The target was subunit IIA of a PTS sugar transporter from an unclassified Paenibacillus. Its binding site combined a helical face, where aromatic and aliphatic side chains lay among charged ones, with a neighbouring set of loops.

Target sequence: MDSELVFLRQNFTTKEEVISFLGQKIYAEGLIRSTEGFIGLVLEREQAAPTAYGNLVAIPHPIIPQSNQTVWAVCTLQQPIDWGDKPVQFICLLSIERNGKEPPAKMYKHLMELVDNSDIIQQILKCETYEEFSRIIVKYKLY

Starting binder, a 113-residue nanobody: DVQLQASGGGSVQAGGSLRLSCVASQNIAGYELVGWYRQVPGSQRERVALIFLGVALFAGSVEGRFTISRDNAKNSIYLQMNNLKPEDSAVYYCRAMGGDDYWGQGTQVTVSS

Residues were numbered sequentially along each chain, not by an antibody scheme. Nothing was measured experimentally; all structures and binding effects were computational predictions.

Together, F52T and G98E rendered the binder far less potent in predicted binding than the starting design. F52, in CDR2, had rested against the target's Y53, I59, Y108 and M112, while G98, in CDR3, had only grazed target A49 and P50. No reliable bound pose emerged for the new design. Removing a ring from a hydrophobic cluster and placing a charge beside nonpolar residues were both plausible causes, and the pair could not tell them apart.

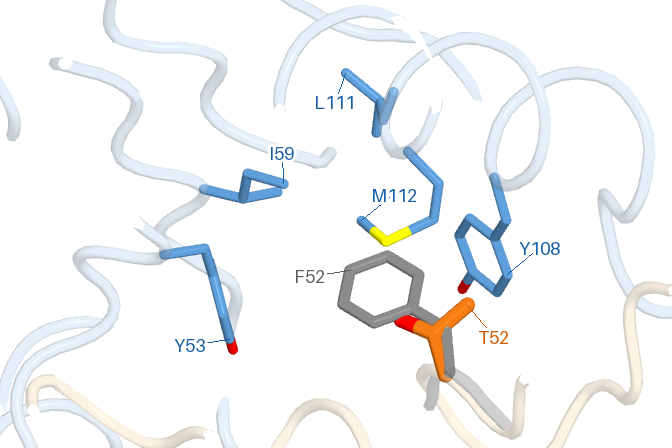
F52T laid onto the earlier design's pose beside target Y53, I59, Y108 and M112, with the old side chain gray, the new one orange and target residues blue. The close-ups each come from a single predicted structure, whose polar contacts are dashed; the description keeps to bonds found in a majority of the models.

The next edit was E32D, in CDR1, and predicted binding improved over the starting design. E32 had formed a salt bridge with target R45 and had both touched and hydrogen-bonded to target H61. D32 kept the salt bridge but transferred its packing and hydrogen bond to target Y53. The acid that was shorter by one methylene apparently fitted this spot better, and E32D was carried forward.

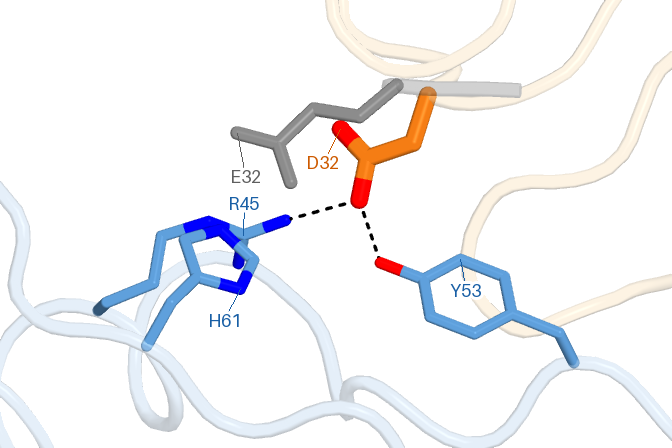
E32D with target R45, Y53 and H61.

In this model, L57E appeared to leave the binder far worse at binding than the best design so far. The CDR2 leucine had lain against A105, Y108 and K109 on the target's helical face; with glutamate, the binder could not be placed with confidence. A nearby lysine might seem to invite an acid, but the result suggested that nonpolar packing mattered more.

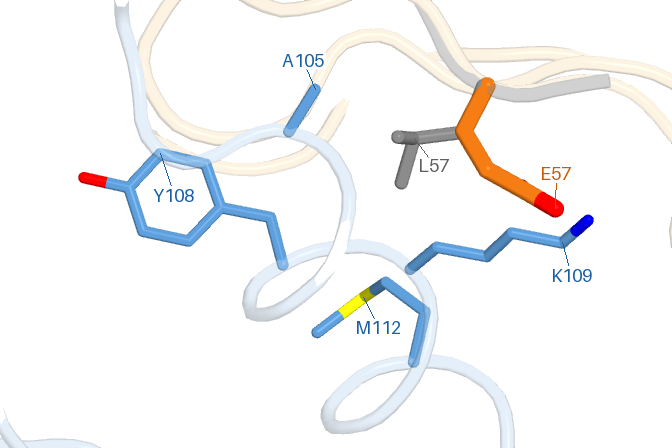
L57E with target A105, Y108, K109 and M112.

For predicted binding, the CDR3 pair G98F and D100R was beneficial. Where glycine had merely brushed target A49, F98 packed against target R45, A48 and A49. D100 had sat near the like-charged target D85, which R100 only skimmed, and the binder's L57 gained contact with target M112. Added packing, relief of repulsion or both could have accounted for the gain. Both edits joined E32D in the best design so far.

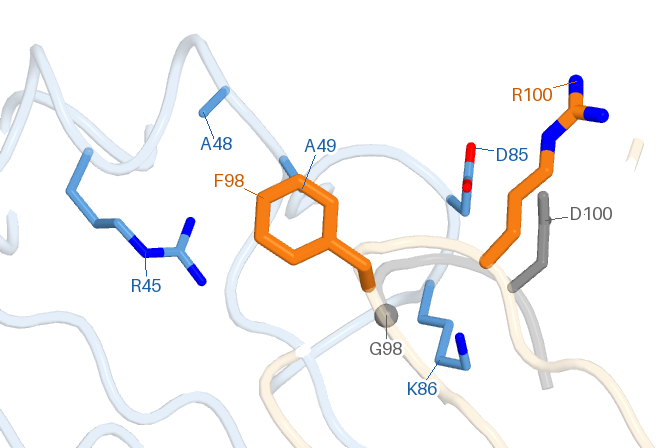
G98F and D100R with target R45, A48, A49, D85 and K86.

L57F with R100K rendered the binder neither more nor less potent in the predictions. F57 met the same target residues as leucine, Y108, K109 and M112, and K100 remained at the fringe of target D85. The binder's L33 lost its packing against target M112. Each edit preserved the character of its position, hydrophobic or basic, which probably explained the tolerance. Neither was kept.

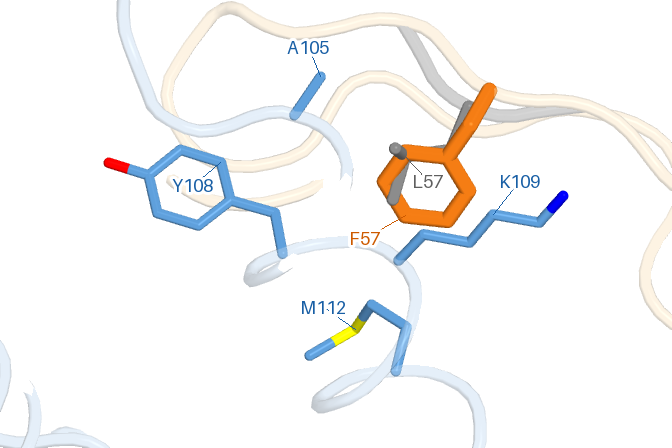
L57F with target A105, Y108, K109 and M112.

When the edit was L57R, predicted binding worsened sharply. Leucine's packing against target Y108, K109 and M112 gave way to a complex with no dependable pose. Since both charges had fared badly here while phenylalanine had been tolerated, position 57 appeared to need a hydrophobic side chain.

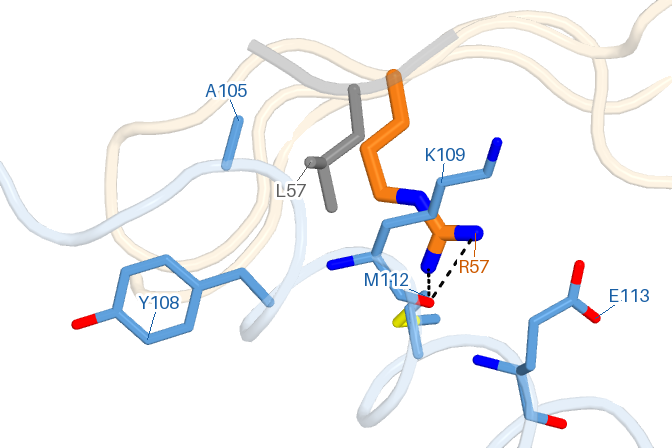
L57R with target A105, Y108, K109, M112 and E113.

As modelled, F52M with G99I left the binder far worse at binding than the best design so far. F52 had occupied the target's cluster of Y53, I59, Y108 and M112, and the backbone of G99, in CDR3, had hydrogen-bonded to target K86. The new design had no well-defined bound arrangement. The lost ring, a branched residue in place of a flexible glycine, or both might have been responsible.

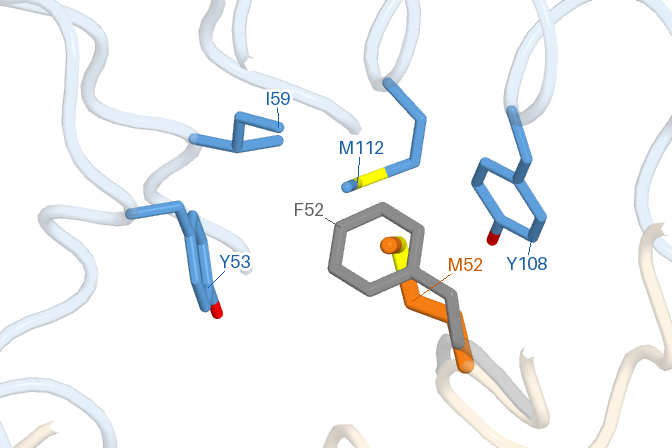
F52M laid onto the earlier design's pose, with target Y53, I59, Y108 and M112.

For computed binding, F52M alone was detrimental. Methionine still reached target Y53, Y108 and M112, but no longer I59. Elsewhere, target K86 lost its hydrogen bond to the binder's G99 and gained a salt bridge with the binder's D101. A flexible chain seemed to fill the cluster less well than a ring. The loss was smaller than with both edits, implying that G99I had done harm of its own.

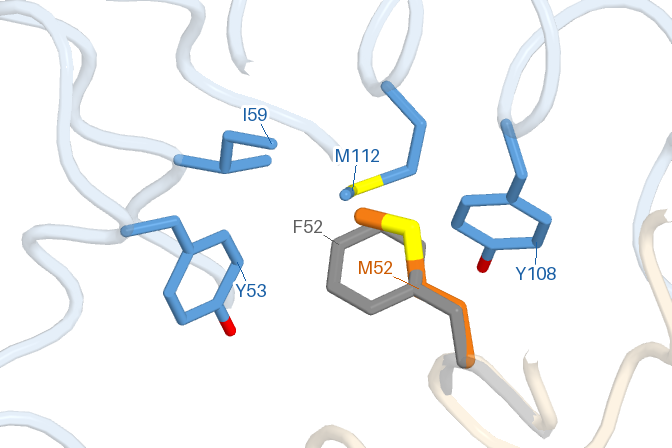
F52M with target Y53, I59, Y108 and M112.

F98I rendered the binder less potent in predicted binding. The phenyl ring had spanned target R45, A48 and A49, whereas isoleucine reached only A49. Hydrophobicity alone was apparently not enough at this CDR3 position, where the breadth of the ring seemed to count. F98 stayed.

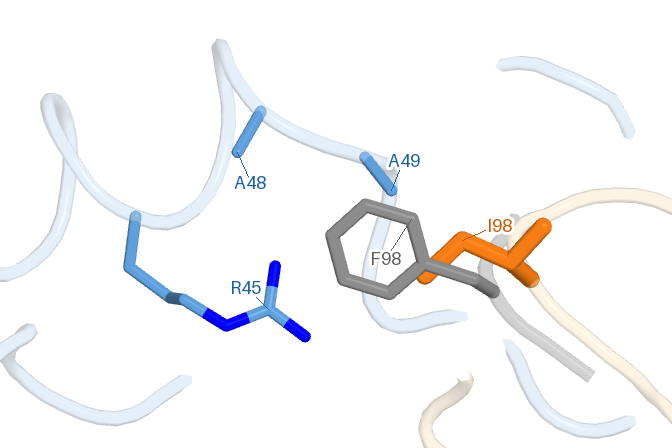
F98I with target R45, A48 and A49.

The following design carried M97Y, also in CDR3, and predicted binding improved. Methionine had packed only against target Y53. Tyrosine kept that contact, added packing against target A52 and D85, and hydrogen-bonded to D85 and to the target backbone at P50 and A52. A ring tipped with a hydroxyl probably suited these loops because they offered both packing surface and polar partners.

The surrounding interface shifted too. The binder's R47 gained packing against target D116, and its R95 gained a hydrogen bond to the backbone of target Y53 while approaching the like-charged target K86. Binder L33 and F98 lost their packing against target M112 and R45, respectively, and binder G99 lost its hydrogen bond to K86. M97Y was carried forward with E32D, G98F and D100R.

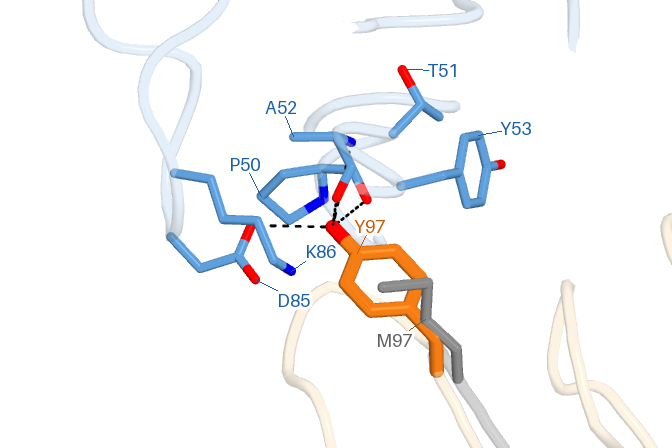
M97Y with target P50, T51, A52, Y53, D85 and K86.

In this model, L53I appeared to leave the binder worse at binding than the best design so far. The CDR2 leucine had leaned on target Y108; isoleucine did so as well and also reached target H61. Binder F98 regained target R45, and binder D101 was no longer close to the like-charged target D85. These seemingly favorable changes did not explain the result, and L53 was retained.

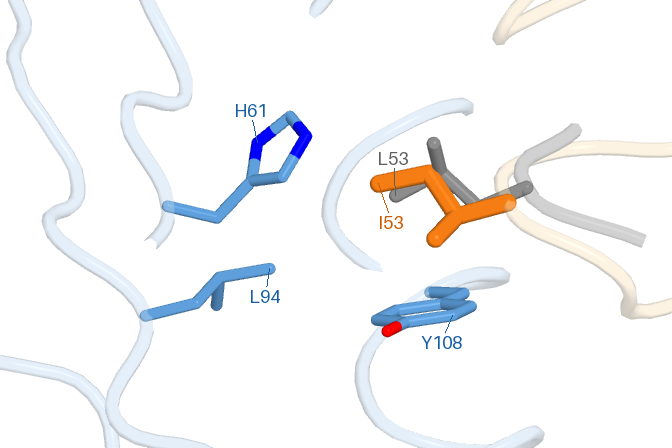
L53I with target H61, L94 and Y108.

For predicted binding, G99L was strongly detrimental. Glycine had made only glancing contact with target A49, P50 and D85, while leucine packed against A49. That contact did not account for so large a loss. Taken with the design containing G99I, the result suggested that CDR3 needed glycine's small size or backbone freedom here.

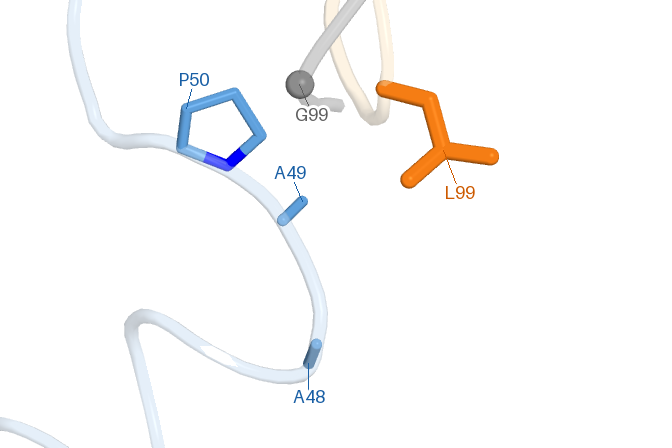
G99L with target A48, A49 and P50.

L33I with F52Y rendered the modelled binder about as potent as the best design so far. In CDR1, L33 had scarcely touched target Y53 and M112, and I33 settled against Y53. Y52 kept the contacts with target Y53, Y108 and M112 but lost I59. The edits could have been individually harmless or could have offset each other. Neither was adopted.

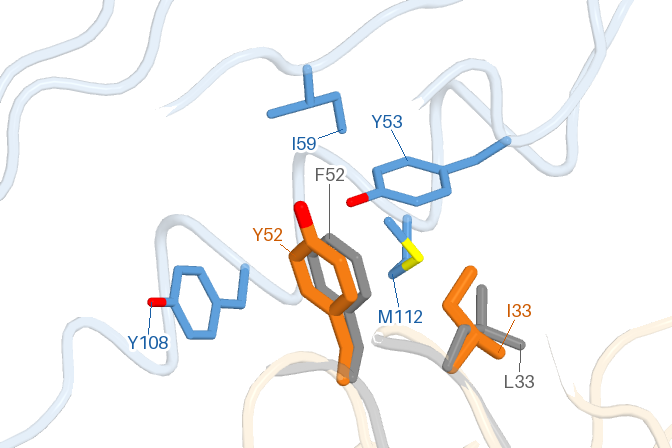
F52Y and L33I with target Y53, I59, Y108 and M112.

With L33I as the sole edit, predicted binding held. Isoleucine turned leucine's marginal contacts with target Y53 and M112 into fuller packing, but to no evident advantage. Position 33 seemed to accept either aliphatic side chain, and leucine remained.

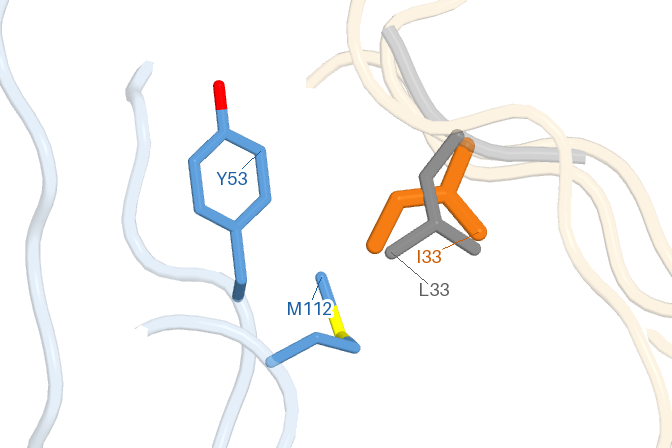
L33I with target Y53 and M112.

In the computed complex, V55R appeared to leave the binder worse at binding. The CDR2 valine had nestled against target P103, A105 and Y108. Arginine kept Y108, packed against and formed a salt bridge with target E102, and hydrogen-bonded to the backbone of P103, but gave up the packing on P103 and A105. The new polar contacts presumably did not repay the loss of a compact nonpolar fit, and V55 stayed.

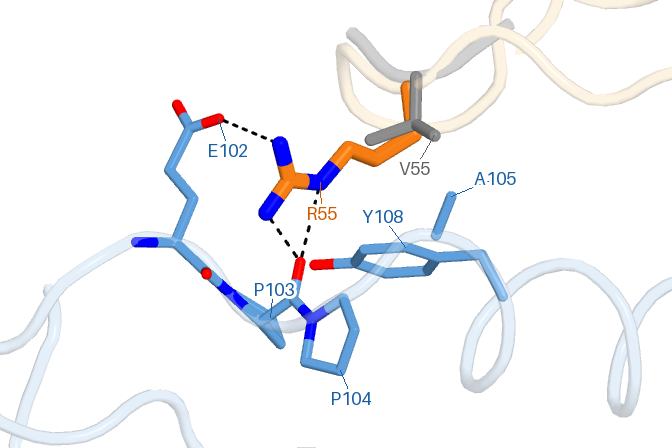
V55R with target E102, P103, P104, A105 and Y108.

For predicted binding, the CDR2 pair F52Y and F58Y was detrimental. Y52 again kept target Y53, Y108 and M112 while losing I59. Position 58 made no persistent contact with the target as either residue. The contacts therefore pointed toward position 52, although this design could not separate the edits.

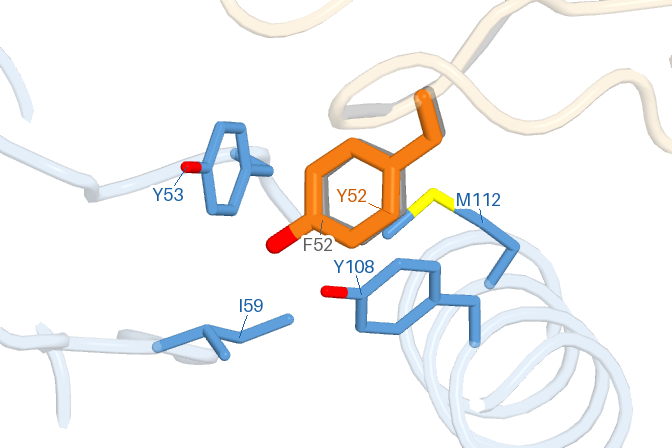
F52Y with target Y53, I59, Y108 and M112.

F58Y alone rendered the binder neither more nor less potent in the predictions. Neither ring engaged the target steadily, and the edit was not kept. This made F52Y the likelier source of the preceding loss. However, F52Y had been tolerated alongside L33I and was never tried alone, so its cost may have depended on the accompanying edit.

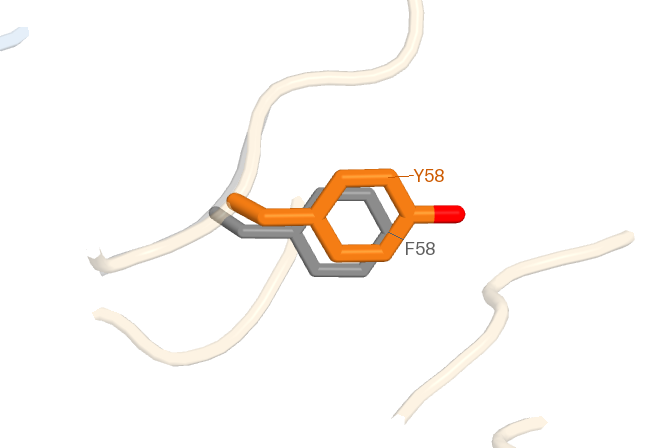
F58Y, with no target residue close enough to be drawn.

The best design overall combined E32D, M97Y, G98F and D100R. It was predicted to bind far better than the starting design, and its interface was modelled with confidence.

Final sequence: DVQLQASGGGSVQAGGSLRLSCVASQNIAGYDLVGWYRQVPGSQRERVALIFLGVALFAGSVEGRFTISRDNAKNSIYLQMNNLKPEDSAVYYCRAYFGRDYWGQGTQVTVSS

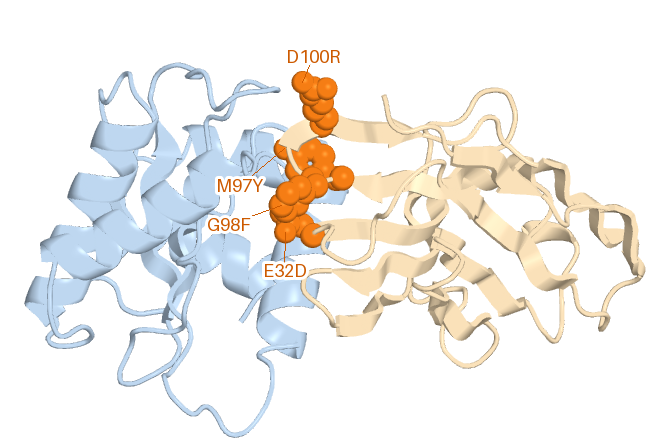
The whole final complex, with the target pale blue, the binder pale orange and side chains that differ from the start as orange spheres.

Overall, the predictions favored a hydrophobic CDR2 laid over the target's Y108 and M112. On the binder, this meant phenylalanine at 52, the only residue there seen to reach target I59, leucine at 53, compact valine at 55, and leucine or phenylalanine at 57. The unedited binder residues L50 and R47 added packing against target M112 and a salt bridge with target D116, respectively. In CDR1, the predictions preferred a short acid at 32, linking target R45 and Y53. In CDR3, they favored tyrosine at 97 to pack and hydrogen-bond among the target's loops, a broad ring at 98 and glycine at 99. A basic residue at 100 was compatible with nearby target D85, although its own contribution was not isolated.

Binder positions 33 and 58 tolerated conservative edits without gain. The edits to avoid, by these predictions, were a charge of either sign at 57, arginine at 55, loss of the ring at 52 or 98, isoleucine at 53 and a bulky side chain at 99, even where such an edit created new contacts.